# Fitting a minibinder to a HEAT repeat protein

How do you hold on to a surface where greasy side chains lie among lysines, arginines and carboxylates? Nonpolar groups gain from being covered, while charged groups give up their water reluctantly unless they are offered a partner. That is the problem posed by our target, a HEAT repeat domain-containing protein from Pseudomonadota, and we approach it with a minibinder of 73 residues.

Here is the target sequence, possibly one domain of the protein: MNKIQLETPENIEQLKKDAGNKASYKCRFEAVEVLGGFQCQQSTDILFRLMINDKVYAVQELAFRKLQAFGEDVKLPKKKKGHLVKDINKVLGKVRNSLPDNFSSAEFNDKFQTMYPIEHDIYSFEKRNNFDKWVSDVLKSLPKK

And here is the starting binder: MEEILRILRYLRSIVERIQDVLFGRMRELQRAEESEENDREFDFLFRIADEADDIEDFLIQQIRRVREIIENQ

This is the structural model for those sequences.
Amino acid sequence: MNKIQLETPENIEQLKKDAGNKASYKCRFEAVEVLGGFQCQQSTDILFRLMINDKVYAVQELAFRKLQAFGEDVKLPKKKKGHLVKDINKVLGKVRNSLPDNFSSAEFNDKFQTMYPIEHDIYSFEKRNNFDKWVSDVLKSLPKK
Amino acid sequence: MEEILRILRYLRSIVERIQDVLFGRMRELQRAEESEENDREFDFLFRIADEADDIEDFLIQQIRRVREIIENQ
């Protein structure tokens, strides 16, 4: 997509919903790609909010690049480290405590996504291929259930 | 549980209005001439916007949980 249109897209309400989908950074990222093709007030407002507030850096950076392509004089905030989700270790402990003692990594991942979809989305991006190792390391450091 | 759901949705709408105001002002500050005063205001609003987003996340989660309880009655 290398053309920027000035009209509001007909599906702007669906794009707004997709851009606000806190359970899927991939959905938000795809929405940002489309919104970046339509230089209008609603796209600009959505992109600016994602650039500032989204907890997945890839979404923030893409929103920033789209705003720059619109000619906006914007500044990407510094990447936050160590504070993605408050008390994430407690969240992982609660997921563990909801499972039988012999749970698999797959069972944990499914339960985590079900119980805490927003937190799961954030860390599925942040940890990516290291997700299972990260979970294992945190759970070893917590008190037993 | 229906009343709790209605109240949670109302609270979420209030948070969204606060966010609209915060982002509107933050965008004005990015367009403005750089100054120590403007940078301090932006940093203050940025922290508030970050906390508002955490509150919205909490409300989204509670709305989902309450809806699931209602649907399983």

Nothing here comes from an experiment: every structure and every effect on binding is a computed prediction.

At the start, the binder's first helix lays Phe23 and Met26 against target Phe48 and Ile52. Its second helix presents a run of acidic side chains to target Lys22, Lys55 and Lys80, then continues toward target Pro117. We compare each mutant with the best design so far, which I'll call the template.

## A49V + D54V

Carrying A49V + D54V, the binder is predicted to bind worse than the template. On the second helix, Val49 settles against target Asn53, which alanine only grazed, but Val54 gives up the aspartate's salt bridge to target Lys55. The lost charge pair may outweigh the added packing, and we keep neither change.

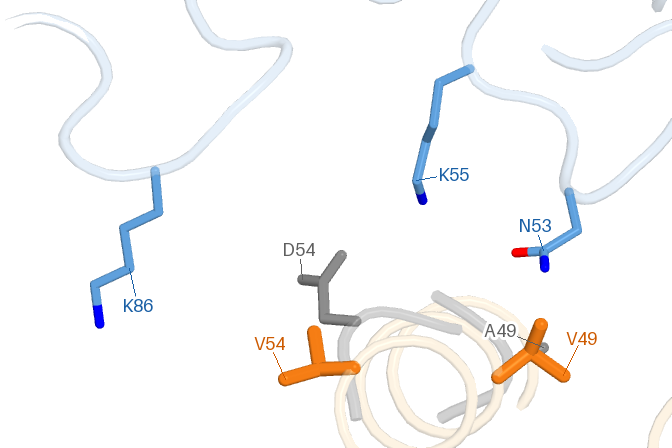
A49V + D54V near target Asn53 and Lys55, with old side chains in gray, new ones in orange and target residues in blue. The close-ups each come from a single predicted structure, whose polar contacts are dashed; only those that persist from model to model count as bonds in the text.

## R31K + Q61V

When R31K + Q61V is introduced into the template, predicted binding is essentially unchanged. Binder position 31 brushes target Glu72 either way. Binder Gln61 only skimmed target Met115, Tyr116 and Pro117, and valine makes no lasting contact, so perhaps there was little to lose, although binder Arg64 does drop its hydrogen bond to target Thr114. The template stays.

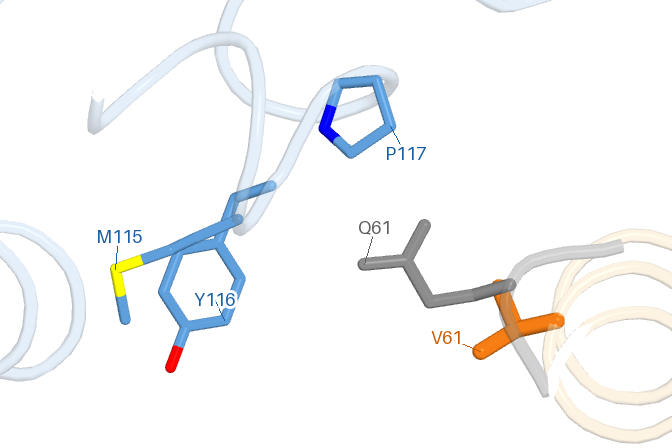
Q61V beside target Met115, Tyr116 and Pro117.

## F23R + R27H + F46I + A49T

The outcome of F23R + R27H + F46I + A49T is a large predicted loss of binding. No reliable bound arrangement emerges, so we reason from the template. There, binder Phe23 and Phe46 both cover target Ile52, while Arg27 pairs with target Asp45 and Glu72. Putting a charge on the nonpolar patch while trimming its cover could be costly, but we cannot single out one change.

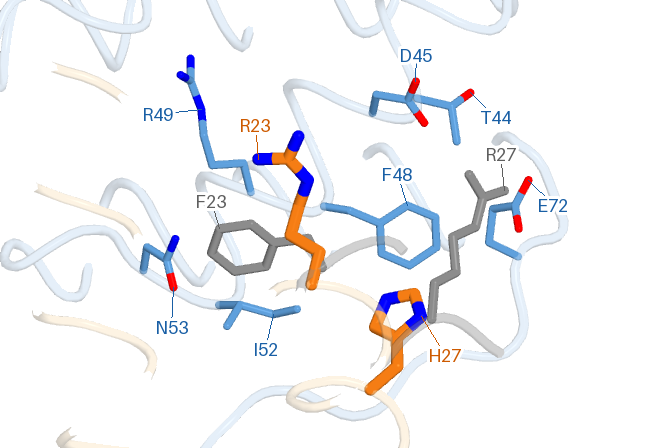
F23R + R27H with target Asp45, Phe48, Arg49, Ile52 and Glu72.

## Q19N + Q30T

As for Q19N + Q30T, the binder ends up binding far worse in the prediction, and its placement is uncertain. In the template, these first-helix glutamines hydrogen-bond to the target, Gln19 to Arg49 and Gln30 to the backbone of Lys75. Both replacements are still polar but shorter, so they may fall short of those partners.

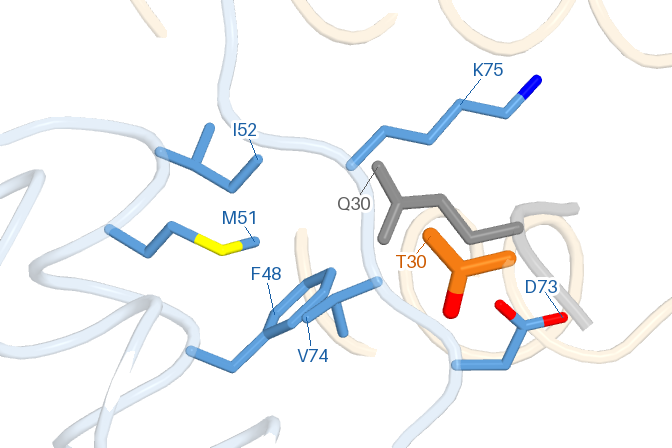
Q30T among target Phe48, Asp73, Val74 and Lys75.

## Q30L + D50W

Carrying Q30L + D50W, the binder is expected to bind far worse than the template, with no trustworthy complex to inspect. Leucine cannot supply the side-chain hydrogen bond that binder Gln30 made to target Lys75. Tryptophan puts a bulky ring where binder Asp50 paired with target Lys80. Either could account for the result.

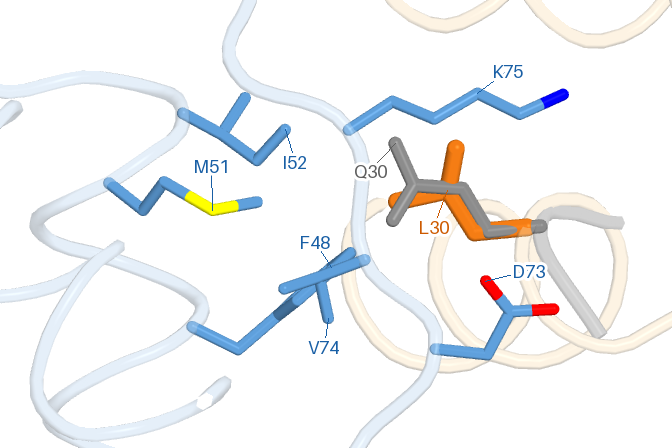
Q30L, laid onto the earlier design's pose, near target Phe48, Val74 and Lys75.

## R31I + F42I

When R31I + F42I goes into the template, computed binding is greatly weakened, and the binder finds no convincing position. Yet binder Arg31 only grazed target Glu72, as binder Phe42 did target Ile52. Those faint contacts don't explain so large a loss.

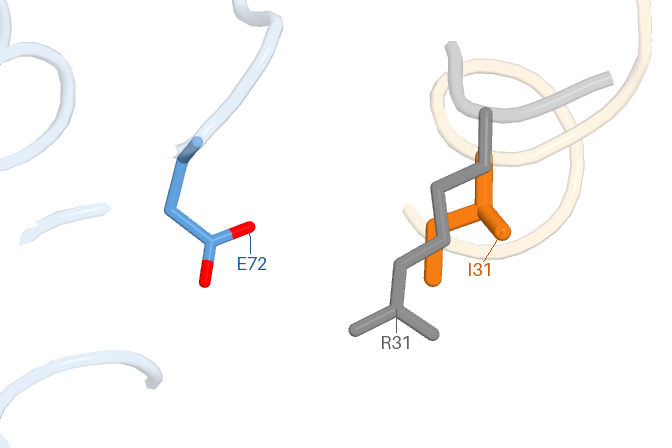
R31I next to target Glu72.

## F23I + E51K + E56L + Q61F

The outcome of F23I + E51K + E56L + Q61F is a steep loss of predicted binding, leaving the new contacts unknown. The binder gives up the Phe23 ring on the nonpolar patch, along with Glu56, which paired with target Lys22 and Arg49. Binder Glu51 had no regular partner, though a lysine there adds positive charge against a site already rich in it. These possible costs can't be separated.

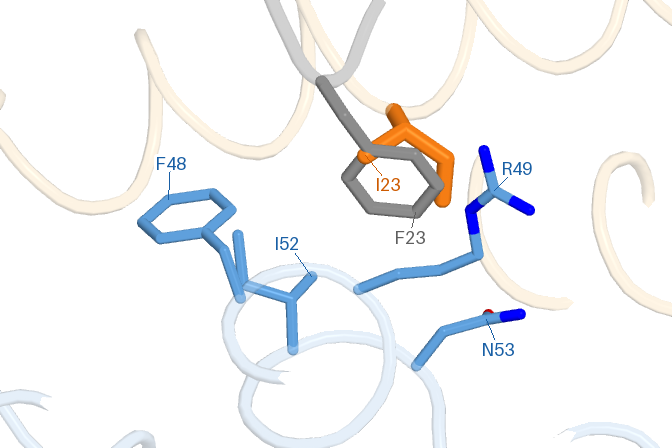
F23I against target Phe48, Arg49, Ile52 and Asn53.

## Q61N

As for Q61N, the binder ends up with better predicted binding. Glutamine hovered at the edge of target Met115, Tyr116 and Pro117, whereas asparagine, one methylene shorter, hydrogen-bonds to target Glu119. This change comes alone, so it earns the credit, probably because the same amide group is now better placed. Asn61 joins the template.

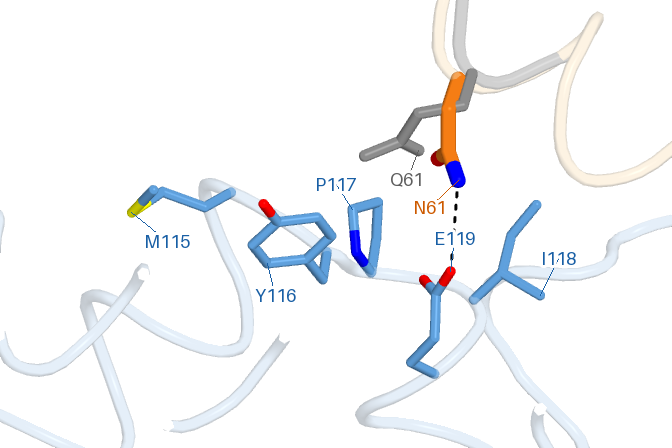
Q61N beside the target stretch from Met115 to Glu119.

## F23E + D53A + D54K + R65Q

Carrying F23E + D53A + D54K + R65Q, the binder is predicted to bind far worse and cannot be placed with confidence. Binder Asp53 had paired with target Lys22 and Lys55, and binder Asp54 with Lys55 too. Removing one acid and reversing the other plausibly spoils that attraction, while Glu23 would bring a carboxylate to target Phe48 and Ile52. We keep none of this.

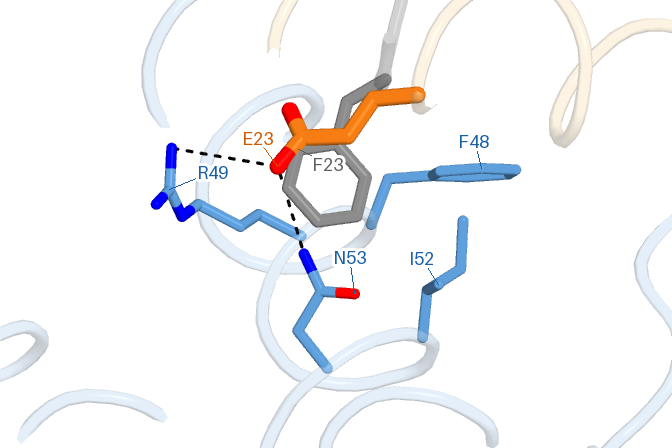
F23E with target Phe48, Arg49, Ile52 and Asn53.

## F42V + D50A + I60P + R65K

When F42V + D50A + I60P + R65K is introduced, modelled binding is sharply weakened, and no dependable complex results. Of these binder residues, only Ile60 is firmly engaged in the current template, against target Lys22 and Ile118. Proline lacks the backbone NH that a helix relies on, which makes it a natural suspect, though it is not tested alone.

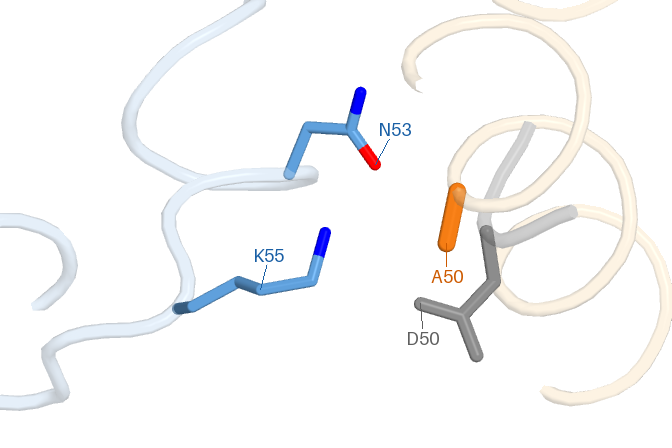
D50A near target Asn53 and Lys55.

## Q19M + R64S

The outcome of Q19M + R64S is a predicted loss of binding. Binder position 19 is only in glancing contact before and after. Binder Arg64, however, rested on target Pro117 and hydrogen-bonded to the backbone of target Met115, and in this mutant serine does neither. That release may explain the loss, and the template stands.

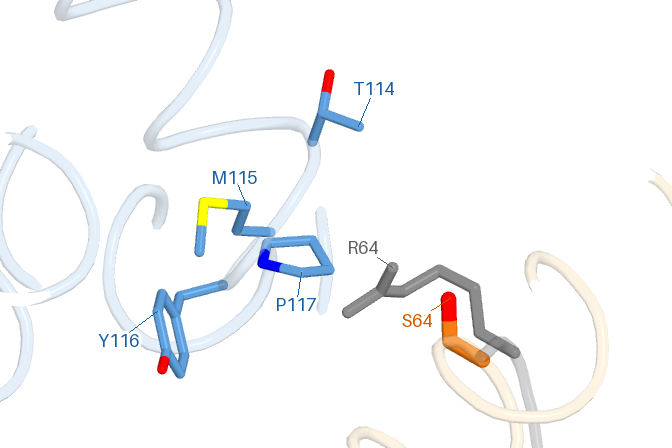
R64S beside target Thr114, Met115, Tyr116 and Pro117.

## R27F + E56D

As for R27F + E56D, the binder is predicted to end up binding better. Binder Arg27 lay on target Thr44 and Phe48 and made salt bridges to target Asp45 and Glu72. Phenylalanine forfeits the bridges but packs against Thr44, Phe48 and Glu72, so a ring may suit this edge of the nonpolar patch. Binder Asp56 keeps the glutamate's pairing with target Lys22 and could also contribute. Both changes go forward.

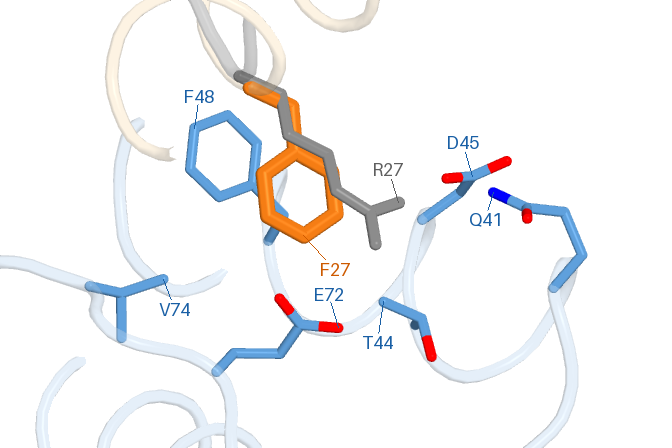
R27F among target Thr44, Asp45, Phe48 and Glu72.

## D53N + R64S

Carrying D53N + R64S, the binder is computed to bind better than the template. Binder Asn53 trades salt bridges with target Lys22 and Lys55 for hydrogen bonds to Lys22 and to the backbone of the target's own Asn53. Binder Ser64 replaces arginine's bond to the target Met115 backbone with one to the Thr114 backbone, and rests on target Pro117. Binder Asn61 also gains a bond to the backbone of target Ile118.

Notice that R64S made no lasting contact when it came with Q19M, so what it does seems to depend on its surroundings. We keep both changes.

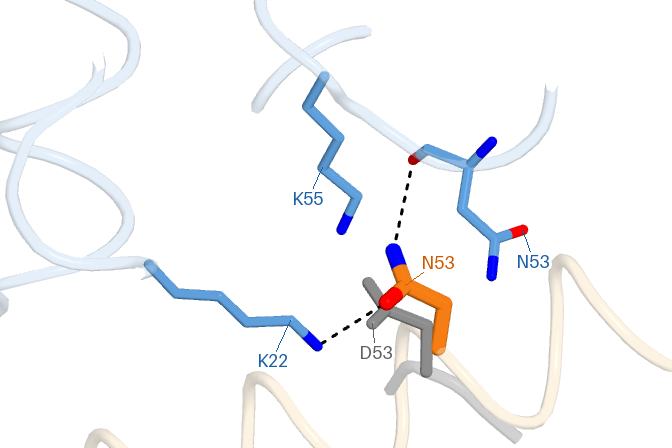
The binder's D53N with target Lys22, Asn53 and Lys55.

## Q19M + F42Y

When Q19M + F42Y enters the template, predicted binding is left much as it was. Binder Met19 lies against target Arg49 as glutamine did, and Tyr42 meets target Phe48 as phenylalanine did. The preserved packing fits the outcome, and neither change is adopted.

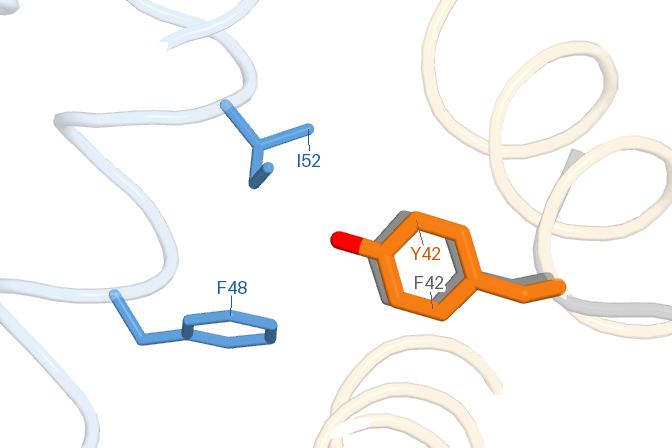
F42Y near target Phe48 and Ile52.

## A49N

The outcome of A49N is no real change in predicted binding. Binder Asn49 makes a hydrogen bond to target Asn53, which alanine hardly reached. But among other shifts, target Arg49 loses its salt bridge with binder Glu16 and its packing with Gln19. Gains and losses may cancel, and Ala49 stays.

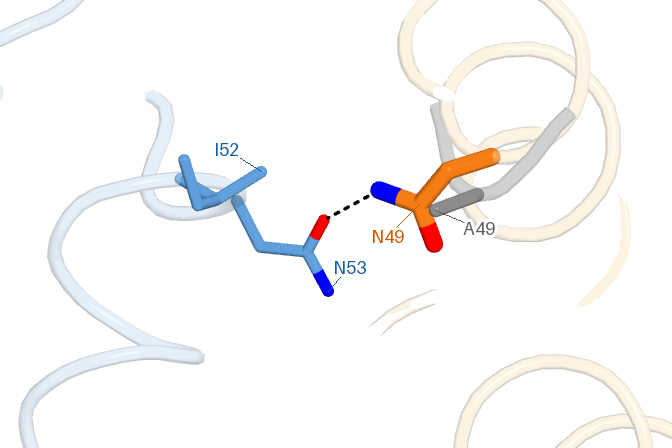
A49N beside target Ile52 and Asn53.

## F27Q + N61E

As for F27Q + N61E, the binder ends up with far worse predicted binding. Binder Gln27 still touches target Phe48 but loses the ring's contact with Thr44. Binder Glu61 gives up asparagine's hydrogen bonds to target Ile118 and Glu119, and sets its negative charge close to that of Glu119. Repulsion and thinner packing probably both matter, so the template is retained.

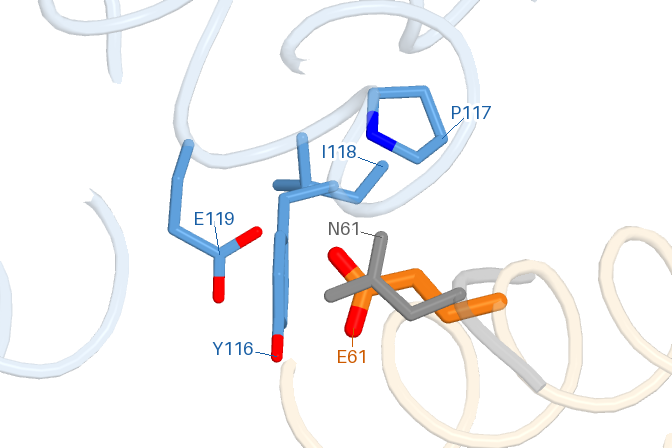
N61E with target Tyr116, Pro117, Ile118 and Glu119.

## D57Q + N61Y

Carrying D57Q + N61Y, the binder is expected to bind like the template. Binder Tyr61 spreads along the target from Tyr116 to Glu119 and keeps the hydrogen bonds that asparagine made. Binder Gln57 bonds to target Glu119 but surrenders the salt bridges to target Lys22 and Lys55. Extra packing may be offsetting lost charge pairing. Neither change goes forward.

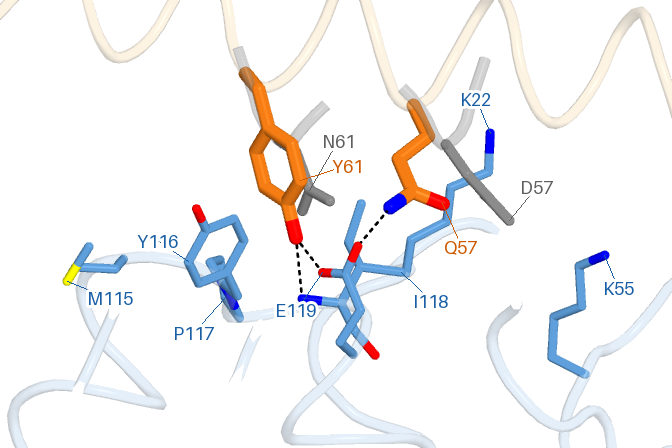
D57Q + N61Y with target Lys22, Lys55 and the stretch from Met115 to Glu119.

## E16D + F23L + N38G + E68D

When E16D + F23L + N38G + E68D is introduced, predicted binding is improved. Binder Leu23 covers target Phe48, Arg49 and Ile52 as the ring did, letting go of target Asn53, so this position need not be aromatic. The shortened acids keep their salt bridges, Asp16 to target Arg49 and Asp68 to target Lys111, and Gly38 has no steady partner. Meanwhile, binder Arg65 gains packing and a backbone hydrogen bond at target Met115. The contacts don't reveal which change is responsible, and all four enter the template.

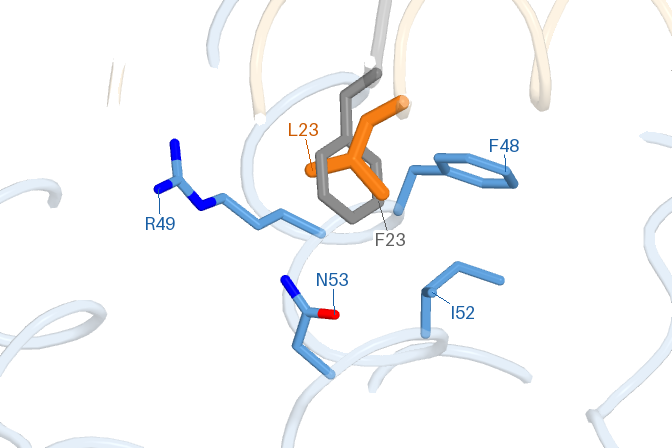
F23L against target Phe48, Arg49, Ile52 and Asn53.

## N61V

The outcome of N61V is a loss of predicted binding. Valine cannot make asparagine's hydrogen bonds to target Glu119 and the Ile118 backbone, and scarcely reaches Ile118 at all. Binder Ile60, Ser64 and Arg65 lose contacts too, suggesting that Asn61 helps seat this end of the helix. Valine was tolerated earlier, alongside R31K, presumably because the glutamine it replaced had no such bonds to lose. Asn61 stays.

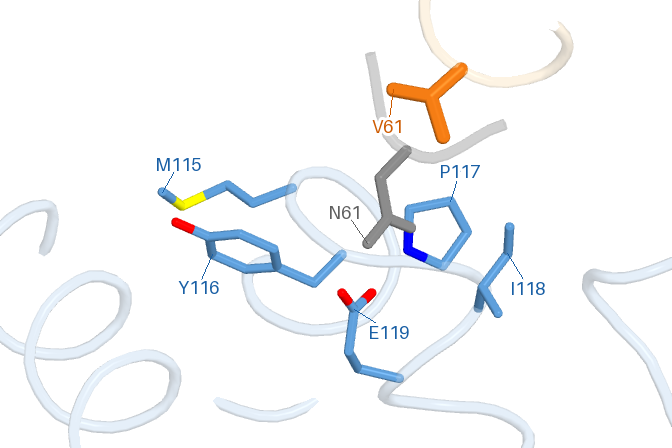
N61V beside target Pro117, Ile118 and Glu119.

## What this target wants from a binder

The best design overall carries E16D + F23L + R27F + N38G + D53N + E56D + Q61N + R64S + E68D. It is predicted to bind far better than the starting binder, with a confidently modelled interface.

Here is its sequence: MEEILRILRYLRSIVDRIQDVLLGRMFELQRAEESEEGDREFDFLFRIADEANDIDDFLINQISRVRDIIENQ

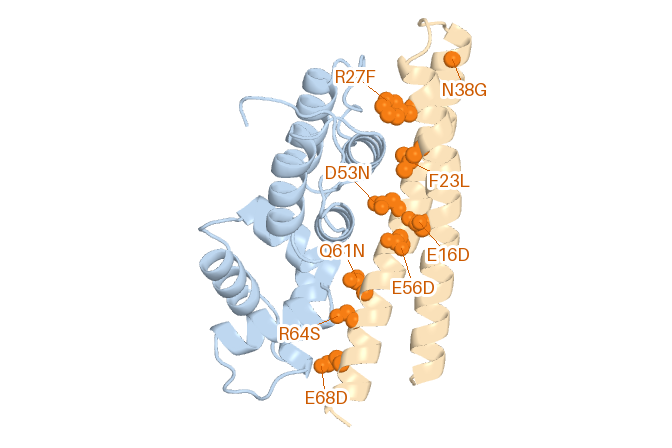
The whole final complex, with the target in pale blue, the binder in pale orange and side chains that differ from the start as orange spheres.

First, the predictions favor a nonpolar cover for target Phe48 and Ile52, supplied by binder Leu23, Met26, Phe27 and Phe46. Beside it they favor Gln30, which reaches the backbone of target Lys75.

Second, they favor acids facing the target's positive charges. Binder Asp16 and Asp20 meet target Arg49, Asp54, Asp56 and Asp57 share target Lys22 and Lys55, and Glu34, Asp50 and Asp68 pair with target Lys75, Lys80 and Lys111, respectively. Not every salt bridge is needed, since better-predicted designs dropped those at binder positions 27 and 53 while keeping packing or hydrogen bonds there.

Third, they favor hydrogen bonds to the target from Thr114 to Glu119, largely to its backbone, made by binder Asn61, Ser64 and Arg65. The clearest evidence is for a neutral, hydrogen-bonding side chain at position 61.

The predictions argue against valine or an acid in place of binder Asn61, a charge at position 23, proline within the second helix, and stripping the acids that face the target's lysines. Apart from the valine, those warnings come from mutants with several changes, so hold them more loosely.